Side-chain preferences of a nanobody against a cyanobacterial TIGR03792 family protein

A glutamate on a helix of the target, a TIGR03792 family protein from Cyanobacteriota, was the most distinctive residue of the site: the starting nanobody's CDR2 loop surrounded it with hydrogen bonds. The structures were computed, and the effect of each swap was judged from a model's assessment of the interface, not measured.

Target sequence: MVIEWLTFEMAPEHRERFIQADTEIWTAALSQYSGFVSKEIWIDPARENQVTAVIRWSTREAWKSIPGDALEPVAQRFNQALEFDYEMVESREFQVRRFPTTT

Starting nanobody: QWQLVESGGGLVQAGGSLRLSCTASGFTFSSYNMGWYRQTAGNEREWVAWIWSLGSTRYADSVKGRFTISRDNAKNTVYLQMNSLKPEDTAVYYCAAGEGYYPGLGTADYWGQGTPVTVSS

Here is the predicted structure of the unmutated complex.
């Protein structure tokens, strides 16, 4: 289990539109891959200009094997849907070291 | 083993043009997304333009309509054509490469050394 942790910045008034477009475009596209487990959107209440996406992947290989030519059209649609500046300011990867052993 | 080398920076008068180049080696250039960033003295590095491996582009609002990013996969080179330059475009310009699908500082995995651009009034 691998966690993809992404932090974005934008003007605070654009956060809800960013979250909506992310759900409709990115989450919809990624959820079709067998390695995709879940995605959450986190808000830091102390940082009005930030959105954090937390994506769970079954394995790193399943995540990293998605072809770039499959993802670039999704990125293009997402970026065309947004009429405002945003940027990704941090990208982190975590490996789940310990979780419940209910197999 | 990887390298990004910027060139084409210099001094130019306001309203002028410059073309920056960045040549890559040590990785499969055609598989990477490429971008340009800039940093003014005392400020954080800011994103300017991004070009995905298949050729789609995105620009920061501050440069839309004036700057054009392009790539030549045969030459392992990304370009930034800067037109209608303003004194506020004065910065050190950095080439970057990454596998991320979003513009911004967190997307770049590899960085060049930078090329200074000065726009005089």

Residues were numbered sequentially along each chain, not by an antibody scheme. The glutamate, target Glu72, was held by binder residues Ser53 to Ser56. In the binder's CDR3, Tyr101 lay against target Trp26, Leu71, Glu72 and Ala75, while Tyr102 occupied a hydrophobic pocket formed by target Leu6, Phe8, Trp26, Phe78, Tyr86 and Met88. Binder Pro103, Leu105 and Gly106 hydrogen-bonded, backbone to backbone, with a target strand at Met88. Each design was made from the running best, initially this starting nanobody.

The first design, L54W/Y102M/G106P, was predicted to impair binding severely. Binder Leu54 had rested against target Asp69 and Glu72, Tyr102 had filled the pocket, and Gly106 had bonded to the strand. The model could not place the variant reliably. Losing the aromatic ring or introducing proline, which has no backbone NH, could have been responsible, but the swaps were not separated.

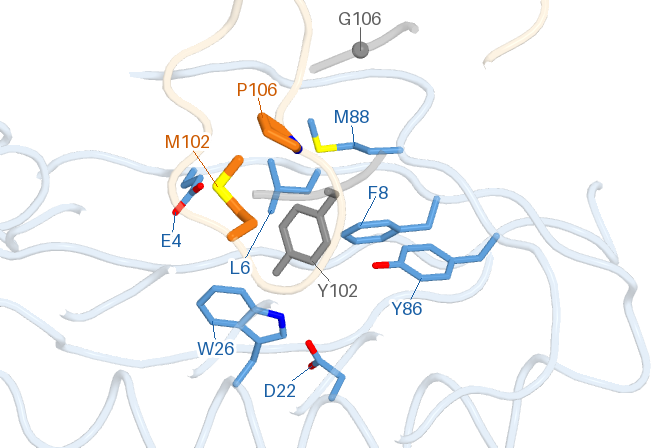
Y102M and G106P laid onto the earlier pose, with old side chains gray, new ones orange, and target residues, including Trp26, Tyr86 and Met88, blue. Here and below, any dashes link polar atoms that lie close in one sampled model; some don't hold up in repeat predictions, and the text doesn't count them.

P103I left predicted binding about the same. The binder's isoleucine kept the backbone bond to target Met88 but gave up proline's contact with Tyr86. Binder Arg58 also left Tyr86, while gaining a hydrogen bond to the backbone of target Leu82. The swap was not kept.

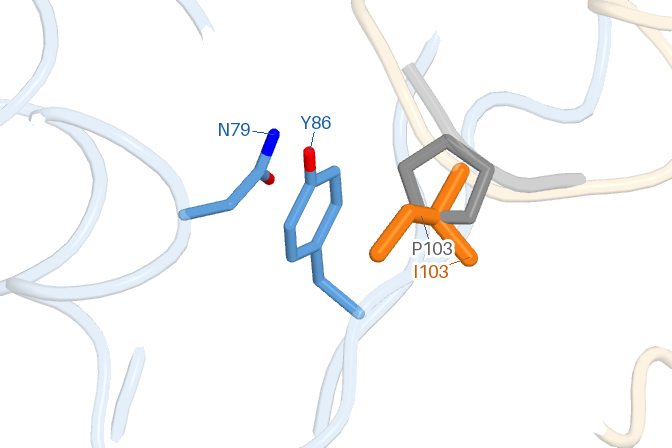
P103I beside target Asn79 and Tyr86.

Y101F was expected neither to help nor to hurt, and was also set aside. Phenylalanine retained the binder tyrosine's contacts with target Trp26, Leu71, Glu72 and Ala75, and added Gly68. This suggested that the ring did the work here and the hydroxyl was dispensable.

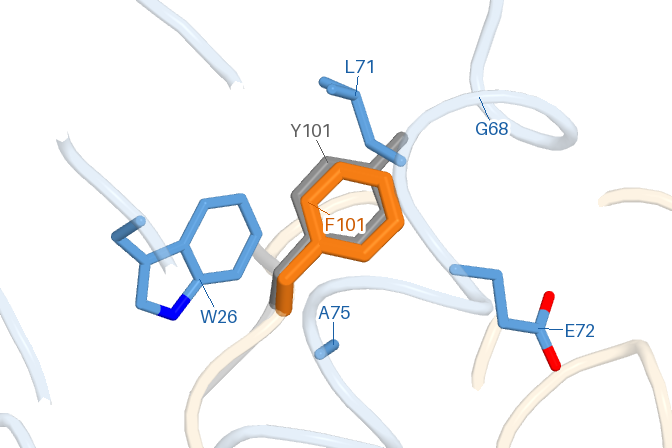
Y101F among target Trp26, Gly68, Leu71, Glu72 and Ala75.

With Y102T/G104L/G106L, the nanobody was far less likely to bind, by the model. The design shortened the binder's pocket-filling tyrosine and put leucines in place of Gly104, which had grazed target Glu87 and Met88, and the strand-bonded Gly106. No dependable complex emerged, so an emptied pocket and a crowded loop both remained possible causes.

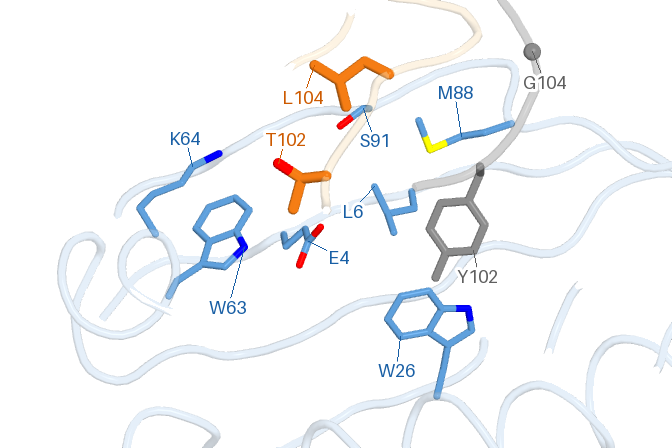
Y102T and G104L laid onto the earlier pose, near target Leu6, Trp26, Trp63 and Met88.

G104M alone was expected to hurt greatly. Although binder Gly104 had only skimmed target Glu87 and Met88, replacing it left the model unsure where the nanobody sat. Such light contacts did not explain the loss. Glycine may have allowed a backbone turn, or a close approach to the strand, that methionine could not.

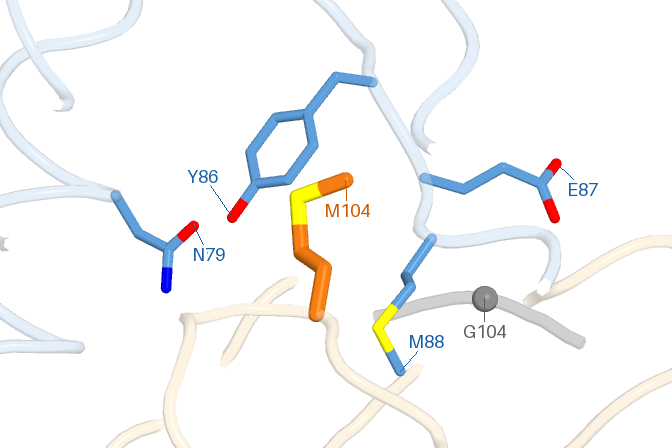
G104M laid onto the earlier pose, near target Tyr86, Glu87 and Met88.

Predicted binding was essentially unchanged by G106V. The binder's valine leaned on target Met88 and Val89, but both it and Leu105 lost their backbone pairing with Met88, and binder Tyr102 drew away from target Leu6. Binder Arg58 and Tyr101 gained hydrogen bonds to target Leu82 and Asn79, respectively. Gains and losses apparently cancelled, and glycine stayed.

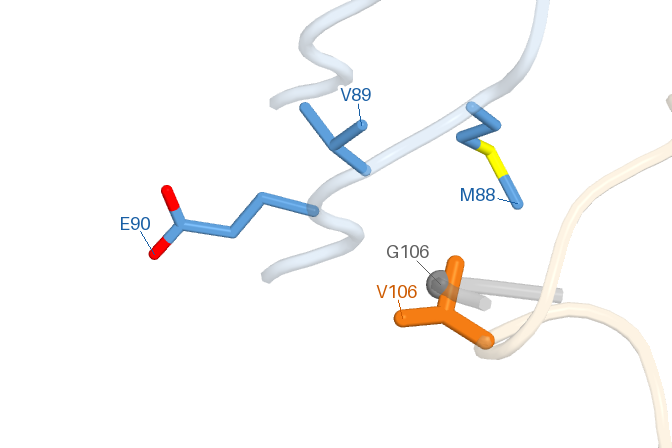
G106V beside target Met88, Val89 and Glu90.

The combination G55P/Y101R/T107V was predicted to impair binding sharply and gave no trustworthy structure. Proline removed the NH available to binder Gly55 for its bond with target Glu72, and arginine brought a charge to the largely nonpolar surface that Tyr101 had covered. Binder Thr107 had scarcely reached target Met88. The first two swaps seemed the likelier causes, though none was isolated.

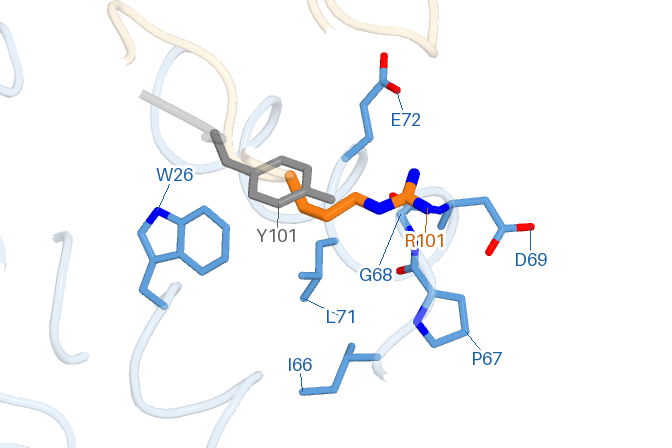
Y101R laid onto the earlier pose, near target Trp26, Gly68, Leu71 and Glu72.

P103V was predicted to improve binding and became the running best. Like proline, the binder's valine touched target Tyr86 and paired with the Met88 backbone, but it also bonded to Tyr86 through its own backbone. Binder Ser53 meanwhile lost its backbone bond to target Glu72. A freed NH was probably only part of the reason, since isoleucine had offered one too; the smaller valine seemed to fit better against Tyr86.

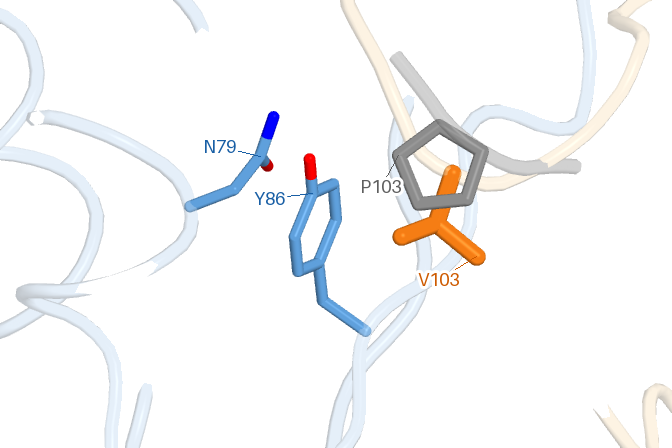
P103V beside target Asn79 and Tyr86.

Adding T107L made binding less likely, by the model. Binder Thr107 had made no lasting contact, whereas leucine lay along target Met88, Val89, Glu90 and Ser91, and binder Ser56 gained a hydrogen bond to target Gln76. These added contacts did not account for the decline, and threonine was retained.

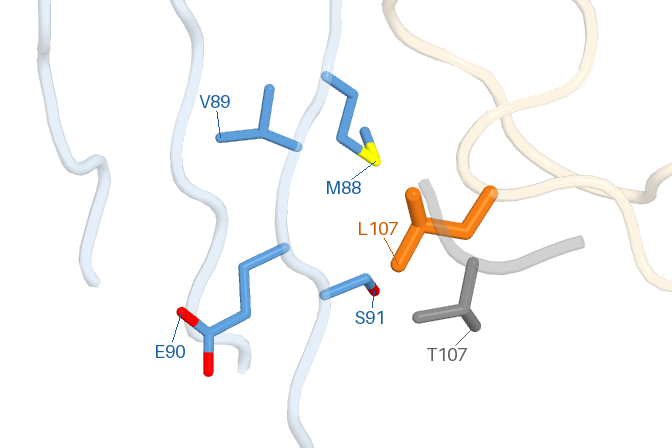
T107L with the old binder laid onto the new pose, beside target Met88 to Ser91.

Y101T was expected to hurt badly. In the running best, binder Tyr101 covered target Trp26, Leu71, Glu72 and Ala75, and its backbone bonded to Asn79. The variant could not be positioned with any certainty, but threonine was plausibly too short to span the surface that an aromatic ring had covered.

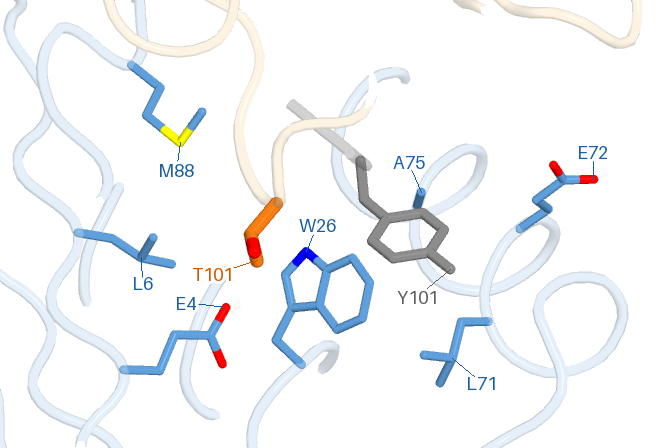
Y101T laid onto the earlier pose, near target Trp26, Leu71, Glu72 and Ala75.

At the same position, Y101D was predicted to impair binding, again without a reliable structure. Aspartate took the binder's ring away from target Trp26 and Leu71 and would have put a negative charge near Glu72. This fitted a preference for an aromatic side chain, although the contacts did not show why the penalty was milder than for threonine.

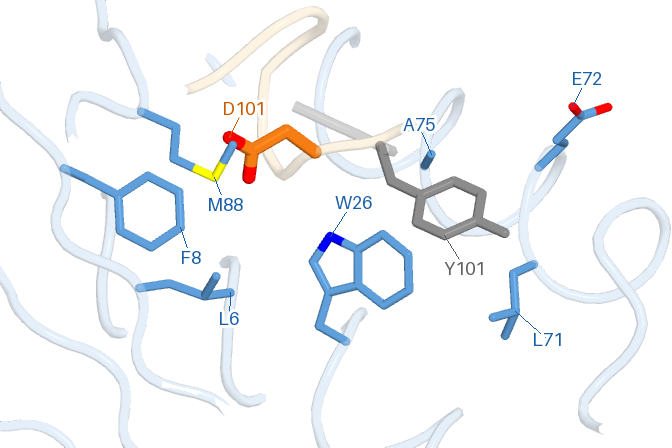
Y101D laid onto the earlier pose, near target Trp26, Leu71, Glu72 and Ala75.

The combination W52Y/S53R/Y101W was more likely to bind, by the model, and all three swaps were carried forward. Binder Trp52 had by then touched only target Asn79; tyrosine hydrogen-bonded to that residue and lay against Glu72 and Ala75. Binder Arg53 exchanged serine's side-chain bond to target Glu72 for a backbone bond, touched Gly68 and formed a salt bridge with Asp69.

Binder Trp101 kept a ring against target Trp26, Leu71 and Glu72, gaining Gly68 while losing Ala75 and the bond to Asn79. Elsewhere, binder Ser56 settled against target Glu72, and binder Tyr102 gained hydrogen bonds to target Asp22 and Lys39. A positive charge beside an acidic helix made chemical sense, but no single swap could be credited.

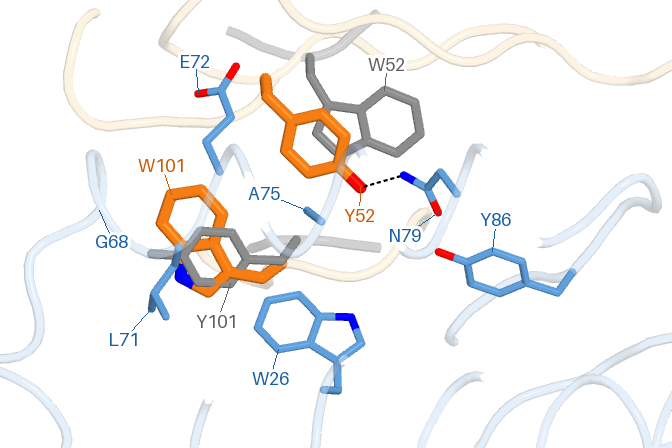
Y101W and W52Y among target Trp26, Leu71, Glu72, Ala75 and Asn79.

G106A was expected to help greatly and joined the running best. In the preceding design, binder Gly106 had only brushed target Met88, Glu90 and Ser91. Alanine restored backbone pairing with Met88 and nestled against Met88, Val89 and Glu90, although binder Tyr102 lost its bond to target Lys39. A methyl group seemed small enough to add contact without the loss of pairing seen with valine in the starting background.

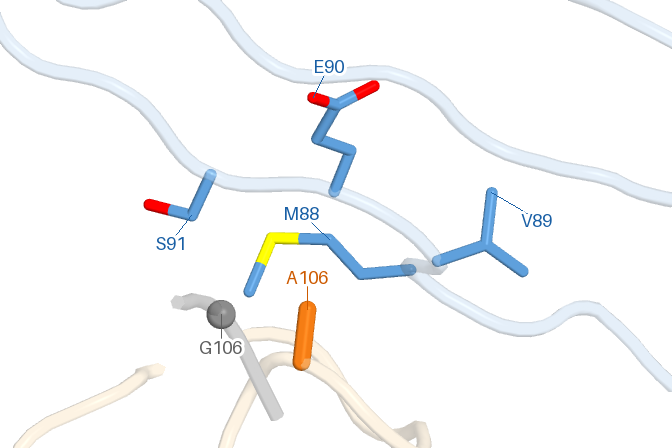
G106A beside target Met88, Val89, Glu90 and Ser91.

The reversal V103P was predicted to impair binding. The binder's proline still touched target Tyr86 and paired with Met88, but the backbone bond to Tyr86 disappeared. Binder Trp101 also lost a contact it had regained with target Ala75, and binder Tyr102 lost its bond to target Asp22. Valine, now favored over proline in two backgrounds, was kept.

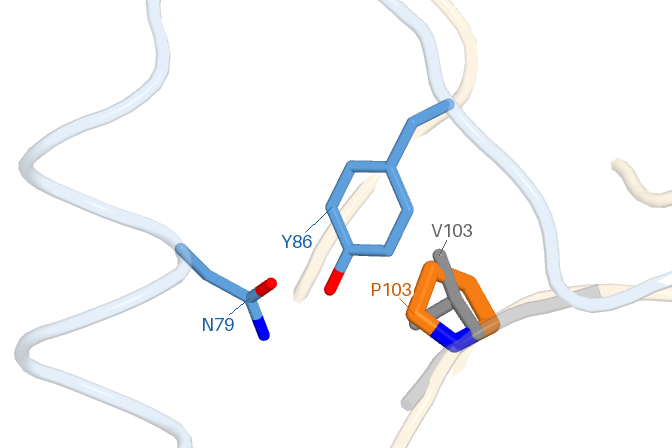
V103P beside target Asn79 and Tyr86.

L54E made the nanobody far less likely to bind, by the model, and left its placement unresolved. Binder Leu54 had lain against target Asp69 and Glu72, with its backbone bonded to the latter. A further carboxylate between these acidic side chains would probably have been repelled.

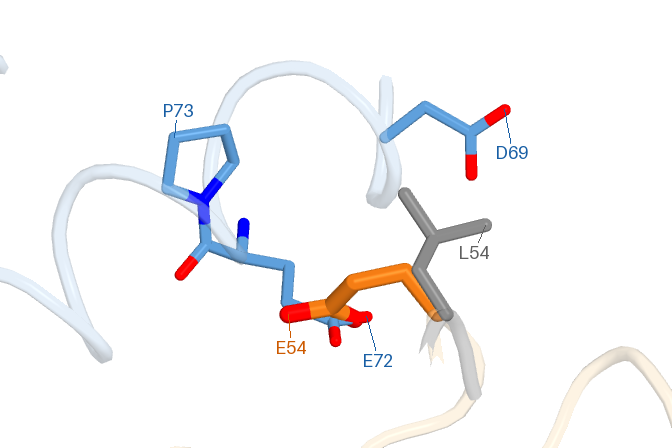
L54E laid onto the earlier pose, near target Asp69, Glu72 and Pro73.

Together, R53S/Y102F/A106G were expected to hurt severely. Binder Ser53 bonded to target Glu72 but could not replace the salt bridge with Asp69. Binder Phe102 filled the pocket without bonding to target Asp22, and Gly106 kept its backbone pairing but lacked alanine's contacts along the strand. Binder Ser56 and Arg58 also lost interactions with target Glu72, Gln76 and Leu82. Removing alanine probably contributed, given its earlier effect, but the share of each swap was unknown.

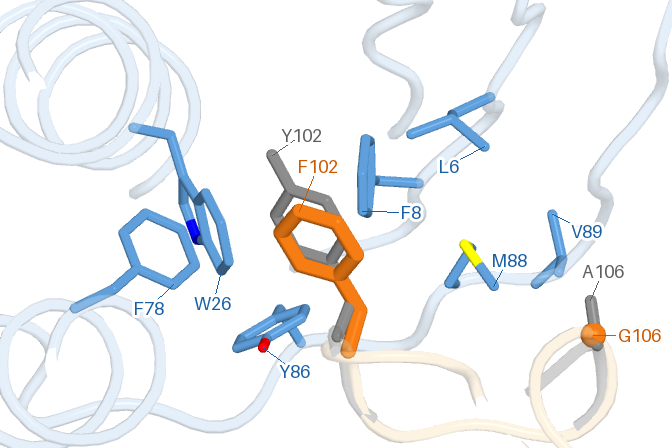
Y102F and A106G among target Leu6, Phe8, Trp26, Phe78, Tyr86, Met88 and Val89.

For Y52H, the model predicted a large impairment of binding. Binder Tyr52 had lain against target Glu72 and Ala75 and bonded to Asn79, whereas histidine made only glancing contact with Glu72. Binder Arg53 lost its salt bridge, and both it and Leu54 lost their backbone bonds to target Glu72. The larger rings of tyrosine and tryptophan may therefore have braced CDR2 against the helix.

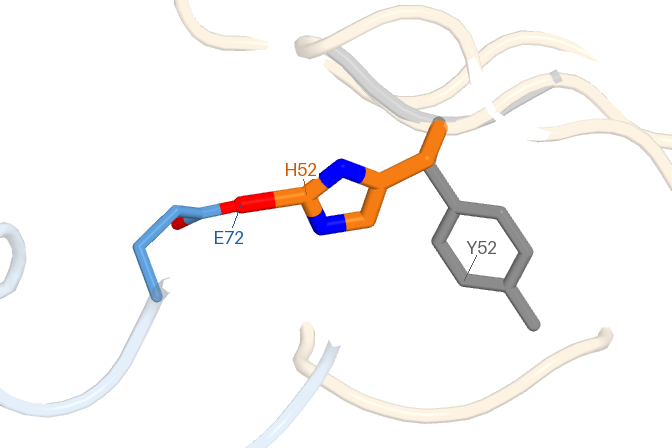
Y52H with the old binder laid onto the new pose, beside target Glu72.

The R53D/L54S/L105H design was much less likely to bind, by the model, which found no convincing arrangement for it. On the binder, Asp53 reversed the charge facing target Asp69, Ser54 removed the leucine beside it, and His105 replaced a residue whose backbone had bonded to target Glu87 and Met88. Repulsion would have agreed with the L54E result, but the effects could not be separated.

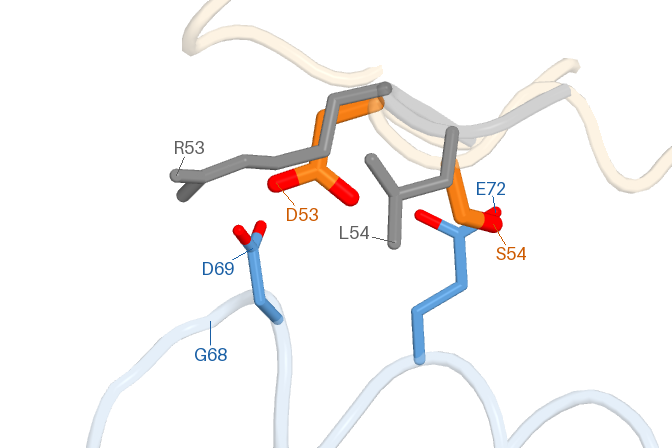
L54S and R53D laid onto the earlier pose, near target Gly68, Asp69 and Glu72.

The best design of the series carried W52Y/S53R/Y101W/P103V/G106A. By the model, it was far more likely to bind than the starting nanobody, and its interface was predicted with confidence.

Best design: QWQLVESGGGLVQAGGSLRLSCTASGFTFSSYNMGWYRQTAGNEREWVAWIYRLGSTRYADSVKGRFTISRDNAKNTVYLQMNSLKPEDTAVYYCAAGEGWYVGLATADYWGQGTPVTVSS

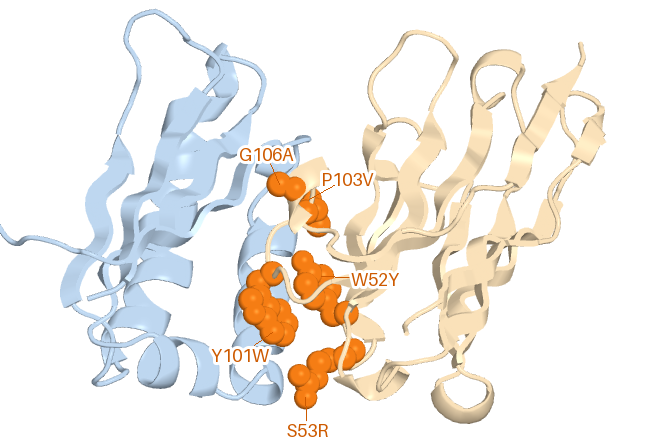
The whole final complex, with the target pale blue, the binder pale orange and the side chains that differ from the start as orange spheres.

Along the target helix bearing Asp69 and Glu72, the predictions favored a CDR2 that held Glu72 through the backbone of binder residues 53 to 56. They preferred a large aromatic ring at position 52 and leucine over glutamate at 54. Arginine at 53 supplied a salt bridge, though its benefit was seen only alongside other swaps. Binder Arg58 and Asp61 also met the target, around Asn79 and Asp85, but were never varied.

Around target Trp26, the predictions favored aromatic side chains at binder positions 101 and 102. Tyrosine, phenylalanine and tryptophan were all accommodated at 101, while the case for Tyr102 rested on its pocket contacts and on combined swaps. Along the target strand at Met88, they favored intact backbone pairing from binder positions 103, 105 and 106, with valine at 103, glycine at 104 and alanine at 106. They argued against acidic residues facing the helix, histidine at 52, small polar residues at 101, and added bulk at 104 or 107, even where, as with Leu107, that bulk touched more of the target.